Residue replacements in an antibody Fv against the phosphocarrier protein HPr

The target is HPr, the phosphocarrier protein of the bacterial phosphotransferase system.

Target sequence: MSENLKITLPVLNRLGLHARAAAKIAALAQQYQADIILEKDGVKADARSILDILCLGCSQGSEVHLRAQGPEAFQAVEALSDLFHHYFGEPQCRP

Starting Fv, with heavy (HC) and light (LC) chains each numbered sequentially: VH: QVQLQQSGTELVMPGASVKMSCKASGYNVLYIIIHWVKQRPGQGLEWIGSIGFLYGKASHNEKFKGKATLTVDESSSTAYMQLSSLTSEDSAVYFCSRSEIFRLVLDYWGQGTSVTVSS VL: DIVLTQSPAILSVSPGERVSFSCRASQNVDFHLHWYQQRTNESPRLIIKYAFMLASGIPSRFSGSGSGTDFTLSINSVESEDIADYYCQQSYTSSITFGGGTKLELK

Nothing here has been assayed, and all structures and effects on binding are a model's predictions.

The first design carries LC p.Phe31Ser, and predicted affinity rises. In CDR-L1, the phenylalanine lies against target Tyr87 and Cys93 while its backbone hydrogen-bonds to Tyr87. Serine gives up the packing, keeps the backbone bond and adds a side-chain bond to Tyr87, and LC Asp30 gains one to target Gln92. A small polar group seems to suit this loop better than a ring. This becomes the parent sequence.

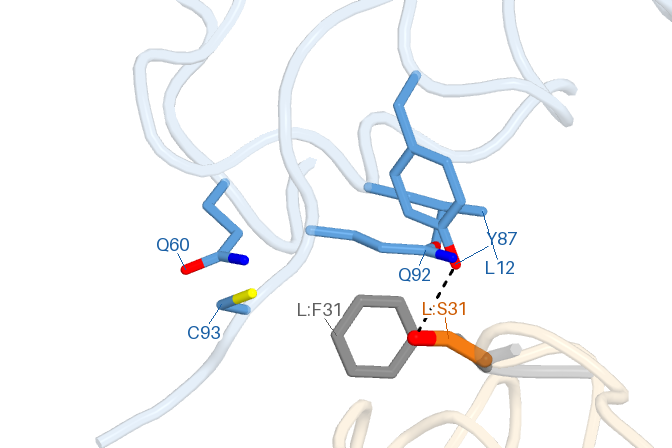
LC p.Phe31Ser beside target Tyr87, Gln92 and Cys93, with the old side chain gray, the new one orange and target residues blue. The close-ups each come from a single predicted structure, whose polar contacts are dashed; only those that persist from model to model count as bonds in the text.

With HC p.Tyr31Trp/p.Phe102Leu, predicted affinity falls sharply. In the parent sequence, HC Tyr31 touches target Leu5, and HC Phe102 in CDR-H3 rests on target Ile7 and the helix residues Phe74, Val77, Glu78 and Ser81. The variant cannot be placed reliably on the target. Leucine may underfill that broad patch or tryptophan may crowd its site, and neither is kept.

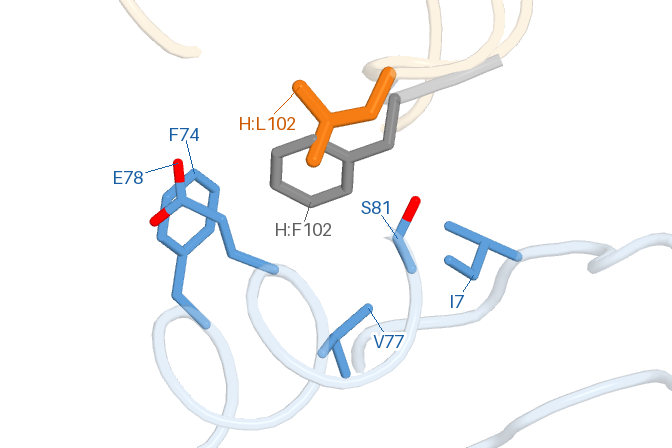
HC p.Phe102Leu, laid onto the parent's pose, with target Ile7, Phe74, Val77, Glu78 and Ser81.

HC p.Asn28Ser/p.Leu54Tyr comes out ahead in the prediction. HC position 28 in CDR-H1 has no lasting target contact before or after, and HC position 54 in CDR-H2 meets target Phe74 with either side chain. An aromatic partner may suit Phe74 better, but the contacts do not show which replacement helps. Both enter the parent sequence.

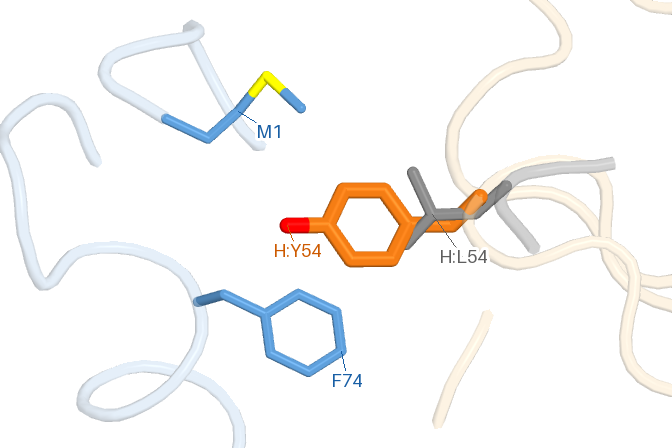
HC p.Leu54Tyr with target Met1 and Phe74.

The design with LC p.His32Leu/p.Tyr50Asn lands far behind in the prediction. LC His32 and LC Tyr50 both touch target His85 and hydrogen-bond to it, the histidine to its backbone, and the tyrosine also covers target Pro10 and Leu12. No dependable pose emerges for the variant, plausibly because leucine's side chain cannot hydrogen-bond and asparagine offers much less surface than tyrosine.

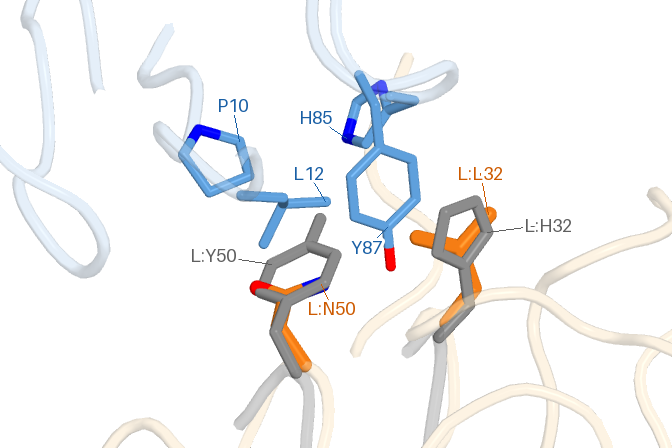
LC p.His32Leu/p.Tyr50Asn with target Pro10, Leu12, His85 and Tyr87.

HC p.Tyr54Val/LC p.Lys49His lowers predicted affinity. Valine loses the tyrosine's contact with target Phe74. In the LC framework, Lys49 forms a salt bridge with target Glu63, which the shorter, mostly neutral histidine hardly reaches. Either loss could be responsible, and new contacts from HC Tyr55 to target Glu3 and HC Phe102 to target Ile7 do not compensate.

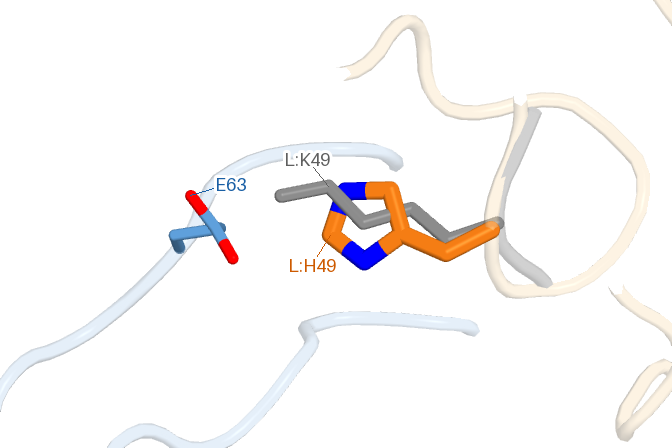
LC p.Lys49His with target Glu63.

For LC p.Ser31Met/p.His32Phe, the fall in predicted affinity is large. Methionine trades the serine's hydrogen bonds to target Tyr87 for contact with target Pro95, and LC Asp30 leaves Tyr87 too. Phenylalanine stays against target His85 but cannot bond to its backbone. Nonpolar contact appears a poor substitute for these CDR-L1 bonds, though this design cannot apportion the cost.

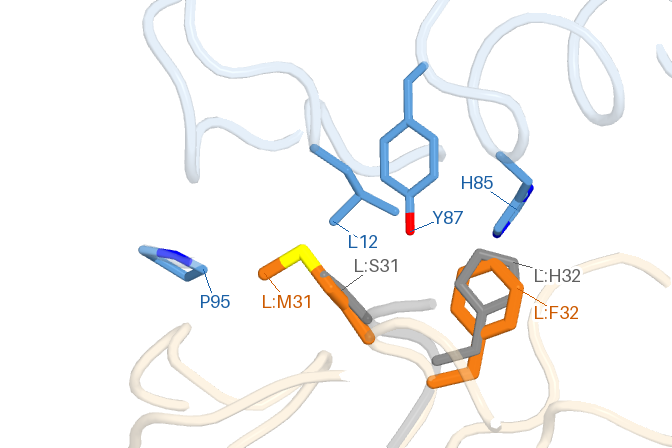
LC p.Ser31Met/p.His32Phe with target His85, Tyr87 and Pro95.

HC p.Ile101His comes out far behind the parent sequence in the prediction. Both side chains touch target Phe74 from CDR-H3. Nearby, HC Glu100 loses a hydrogen bond to target Thr8 while HC Arg103 gains one to that residue's backbone. These shifts hardly explain so large a drop; a polar ring may simply fit this hydrophobic spot less well than isoleucine.

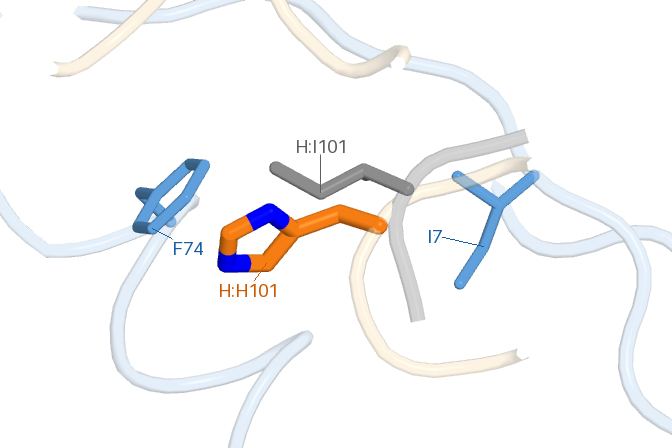
HC p.Ile101His with target Ile7 and Phe74.

Made alone, LC p.His32Phe sends predicted affinity steeply down. The new ring keeps contact with target His85 and even adds target Leu12, but the hydrogen bond to the His85 backbone is gone. This replacement is thus enough for a large loss without any change at LC position 31, which suggests that the bond matters more than extra packing.

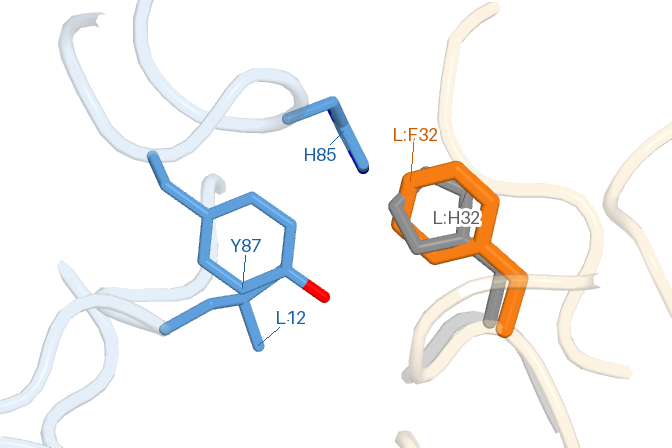
LC p.His32Phe with target Leu12, His85 and Tyr87.

With LC p.Ser31Met/p.Ser91Gly, predicted affinity falls. Methionine leans on target Tyr87 without the serine's hydrogen bonds, LC Asp30 loses its contact there, and LC His32 loses its bond to the target His85 backbone. HC Tyr31 gains a bond to target Glu3. The disturbed CDR-L1 network is a likely cause, although glycine might loosen CDR-L3, where LC position 91 has no steady target contact in either form.

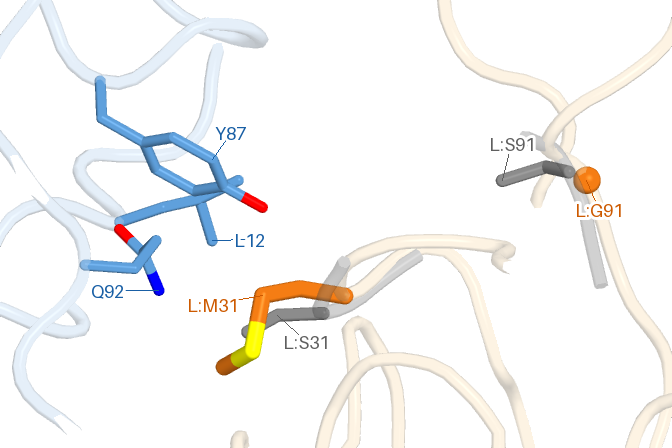
LC p.Ser31Met/p.Ser91Gly with target Leu12, Tyr87 and Gln92.

HC p.Tyr54Arg/LC p.Ser31Trp finishes far behind in the prediction. Arginine keeps contact with target Phe74 and adds a salt bridge to target Glu3, while tryptophan spreads over target Tyr87 and Gln92 through Pro95. Further contacts form elsewhere, but the serine's bonds to Tyr87 vanish and HC Glu100 no longer packs against target Thr8. The added contacts, many near the target's possibly mobile ends, may be worth less than those lost.

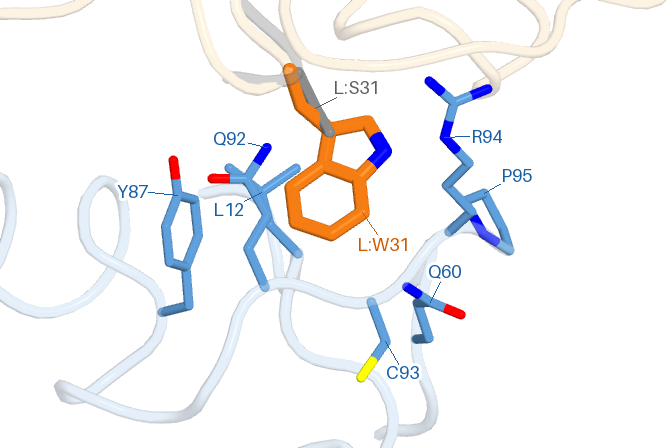
LC p.Ser31Trp with target Tyr87, Gln92, Cys93, Arg94 and Pro95.

When HC p.Leu30Lys is introduced, predicted affinity falls. The CDR-H1 leucine has no stable target contact, whereas lysine forms a salt bridge with target Glu3, to which HC Tyr31 now also bonds. However, packing is lost between HC Tyr54 and target Phe74, and between HC Glu100 and target Thr8. A charge pair that is probably exposed to water seems not to repay those losses.

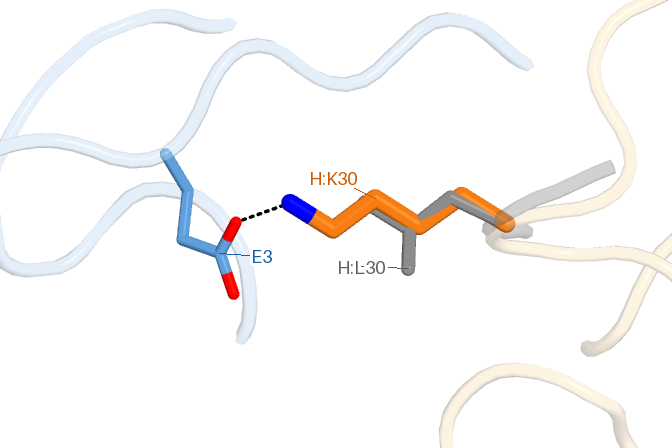
HC p.Leu30Lys with target Glu3.

HC p.Glu100His/LC p.Met53Asn brings a large fall in predicted affinity. HC Glu100 lies along target Ile7 and Thr8, hydrogen-bonding to the threonine's backbone and side chain, and LC Met53 covers target Pro10, Gly61 and Glu63. The variant's placement is too uncertain to read. Either replacement could weaken the hold on these strands, one by removing a carboxylate and the other a flexible nonpolar chain.

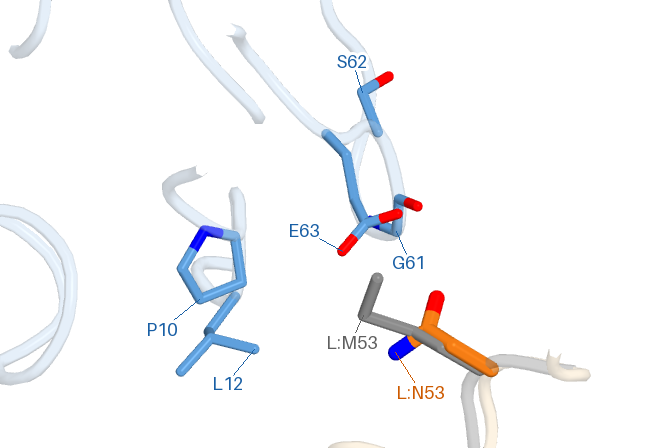
LC p.Met53Asn, laid onto the parent's pose, with target Pro10, Gly61 and Glu63.

LC p.Phe52Met leaves the design far behind in the prediction. The CDR-L2 phenylalanine sits against target Leu12, Gln60 and Gly61, and with methionine the model finds no trustworthy pose. Hydrophobicity alone appears insufficient here; a flat, rigid ring may be what fits over the glycine.

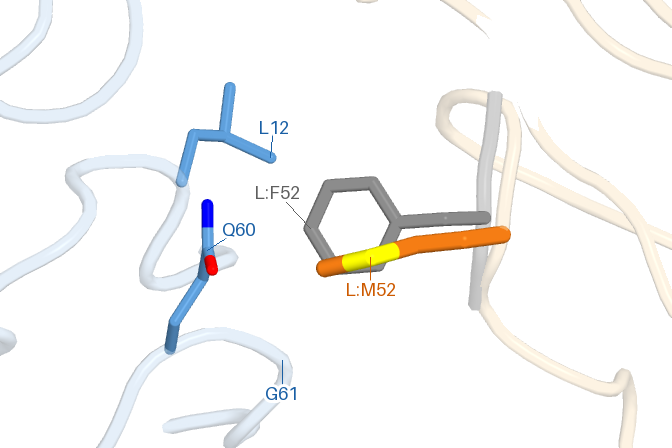
LC p.Phe52Met with target Leu12, Gln60 and Gly61.

At the same position, LC p.Phe52Arg also cuts predicted affinity sharply. Again the complex is too uncertain to show what replaces the ring's contacts with target Leu12, Gln60 and Gly61. Arginine is flexible and charged, and these residues offer no opposite charge, which may account for the result.

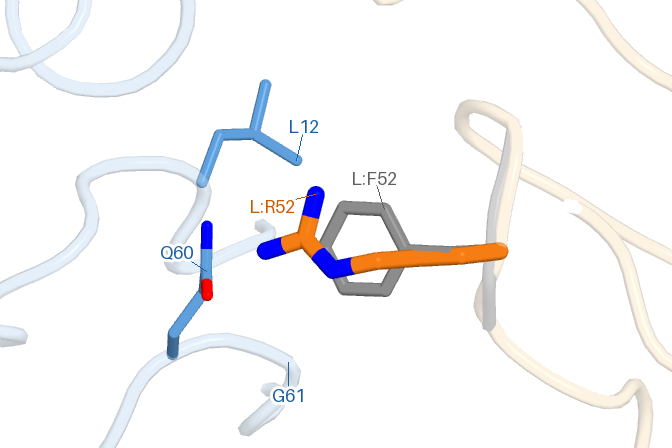
LC p.Phe52Arg, laid onto the parent's pose, with target Leu12, Gln60 and Gly61.

With HC p.Arg103Val, predicted affinity rises. The CDR-H3 arginine touches target Thr8 and forms a salt bridge with target Glu63; valine instead settles against target Ile7. HC Ser28 gains a hydrogen bond to target Glu3, and HC Glu100 loses its packing against Thr8. The bridge may be dispensable because LC Lys49 already pairs with Glu63, leaving a compact hydrophobe the better fit. Valine joins the parent sequence.

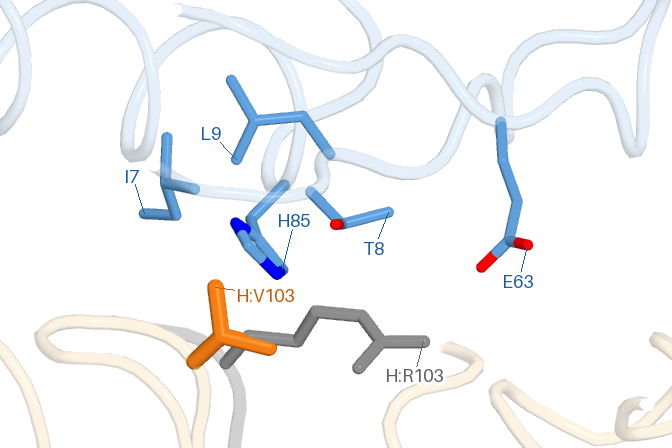
HC p.Arg103Val with target Ile7, Thr8 and Glu63.

HC p.Ser28Tyr/LC p.Tyr50Phe comes out behind this parent sequence in the prediction. HC Tyr28 touches target Glu3 without the serine's hydrogen bond. LC Phe50 still covers target Pro10, Leu12 and His85 but lacks the hydroxyl that bonds to His85. Each replacement removes a hydrogen bond, so either may carry the cost.

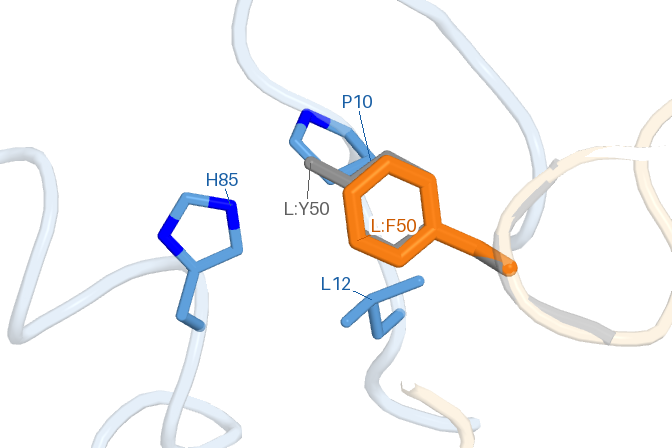
LC p.Tyr50Phe with target Pro10, Leu12 and His85.

For HC p.Ile101Val/LC p.Phe52Leu, predicted affinity falls. Valine loses target Phe74 and only grazes target Ile7, while leucine holds none of the ring's contacts with target Leu12, Gln60 and Gly61. Both remain hydrophobic but seem too small to reach their partners, and their separate effects are unknown.

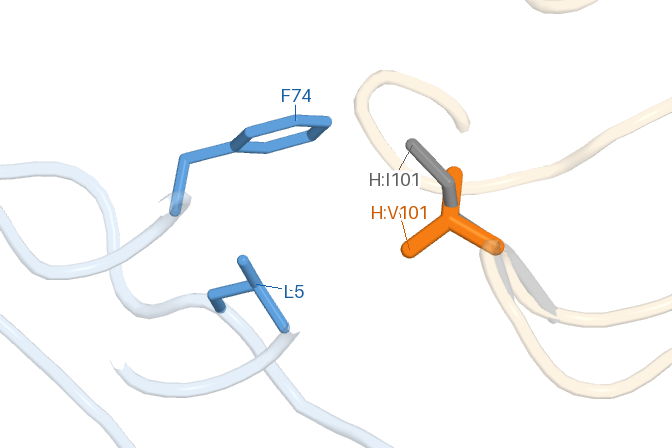
HC p.Ile101Val with target Leu5 and Phe74.

The best design overall combines HC p.Asn28Ser/p.Leu54Tyr/p.Arg103Val with LC p.Phe31Ser. It comes out far ahead of the starting Fv in the prediction, and its interface is modelled with confidence.

Final sequence: VH: QVQLQQSGTELVMPGASVKMSCKASGYSVLYIIIHWVKQRPGQGLEWIGSIGFYYGKASHNEKFKGKATLTVDESSSTAYMQLSSLTSEDSAVYFCSRSEIFVLVLDYWGQGTSVTVSS VL: DIVLTQSPAILSVSPGERVSFSCRASQNVDSHLHWYQQRTNESPRLIIKYAFMLASGIPSRFSGSGSGTDFTLSINSVESEDIADYYCQQSYTSSITFGGGTKLELK

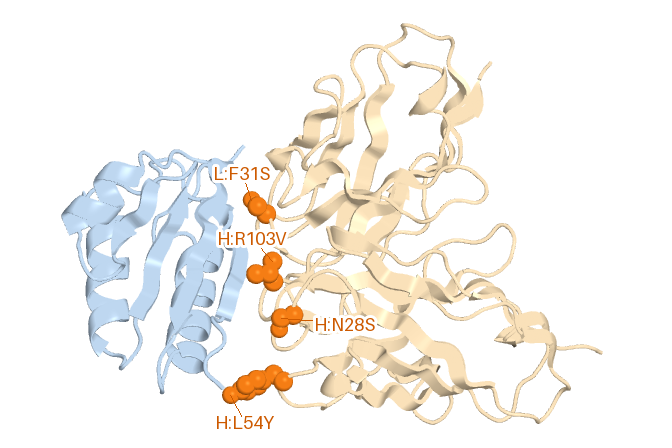
The whole final complex, with the target pale blue, the binder pale orange and side chains that differ from the start as orange spheres.

On the heavy chain, the predictions favor hydrophobic and aromatic cover around target Phe74, supplied by HC Tyr31, Tyr54, Tyr55, Ile101 and Phe102, the last extending along the helix. At target Ile7 and Thr8, they favor a compact hydrophobe at HC position 103, with HC Glu100 retained to hydrogen-bond to the strand backbone.

On the light chain, they favor well-placed hydrogen bonds: a small hydroxyl side chain at LC position 31 for target Tyr87, and LC His32 and Tyr50 for target His85. The target surface around Pro10, Leu12 and Gly61 is best served by the ring of LC Phe52, alongside LC Met53, while LC Lys49 supplies the charge for target Glu63.

The clearest things to avoid, each shown by a single replacement, are phenylalanine at LC position 32, methionine or arginine at LC position 52, histidine at HC position 101 and lysine at HC position 30. Preferences drawn from paired replacements are less certain. Designs that add salt bridges to target Glu3 or bulk against the target's C-terminal tail, while giving up existing packing or hydrogen bonds, come out behind in the prediction.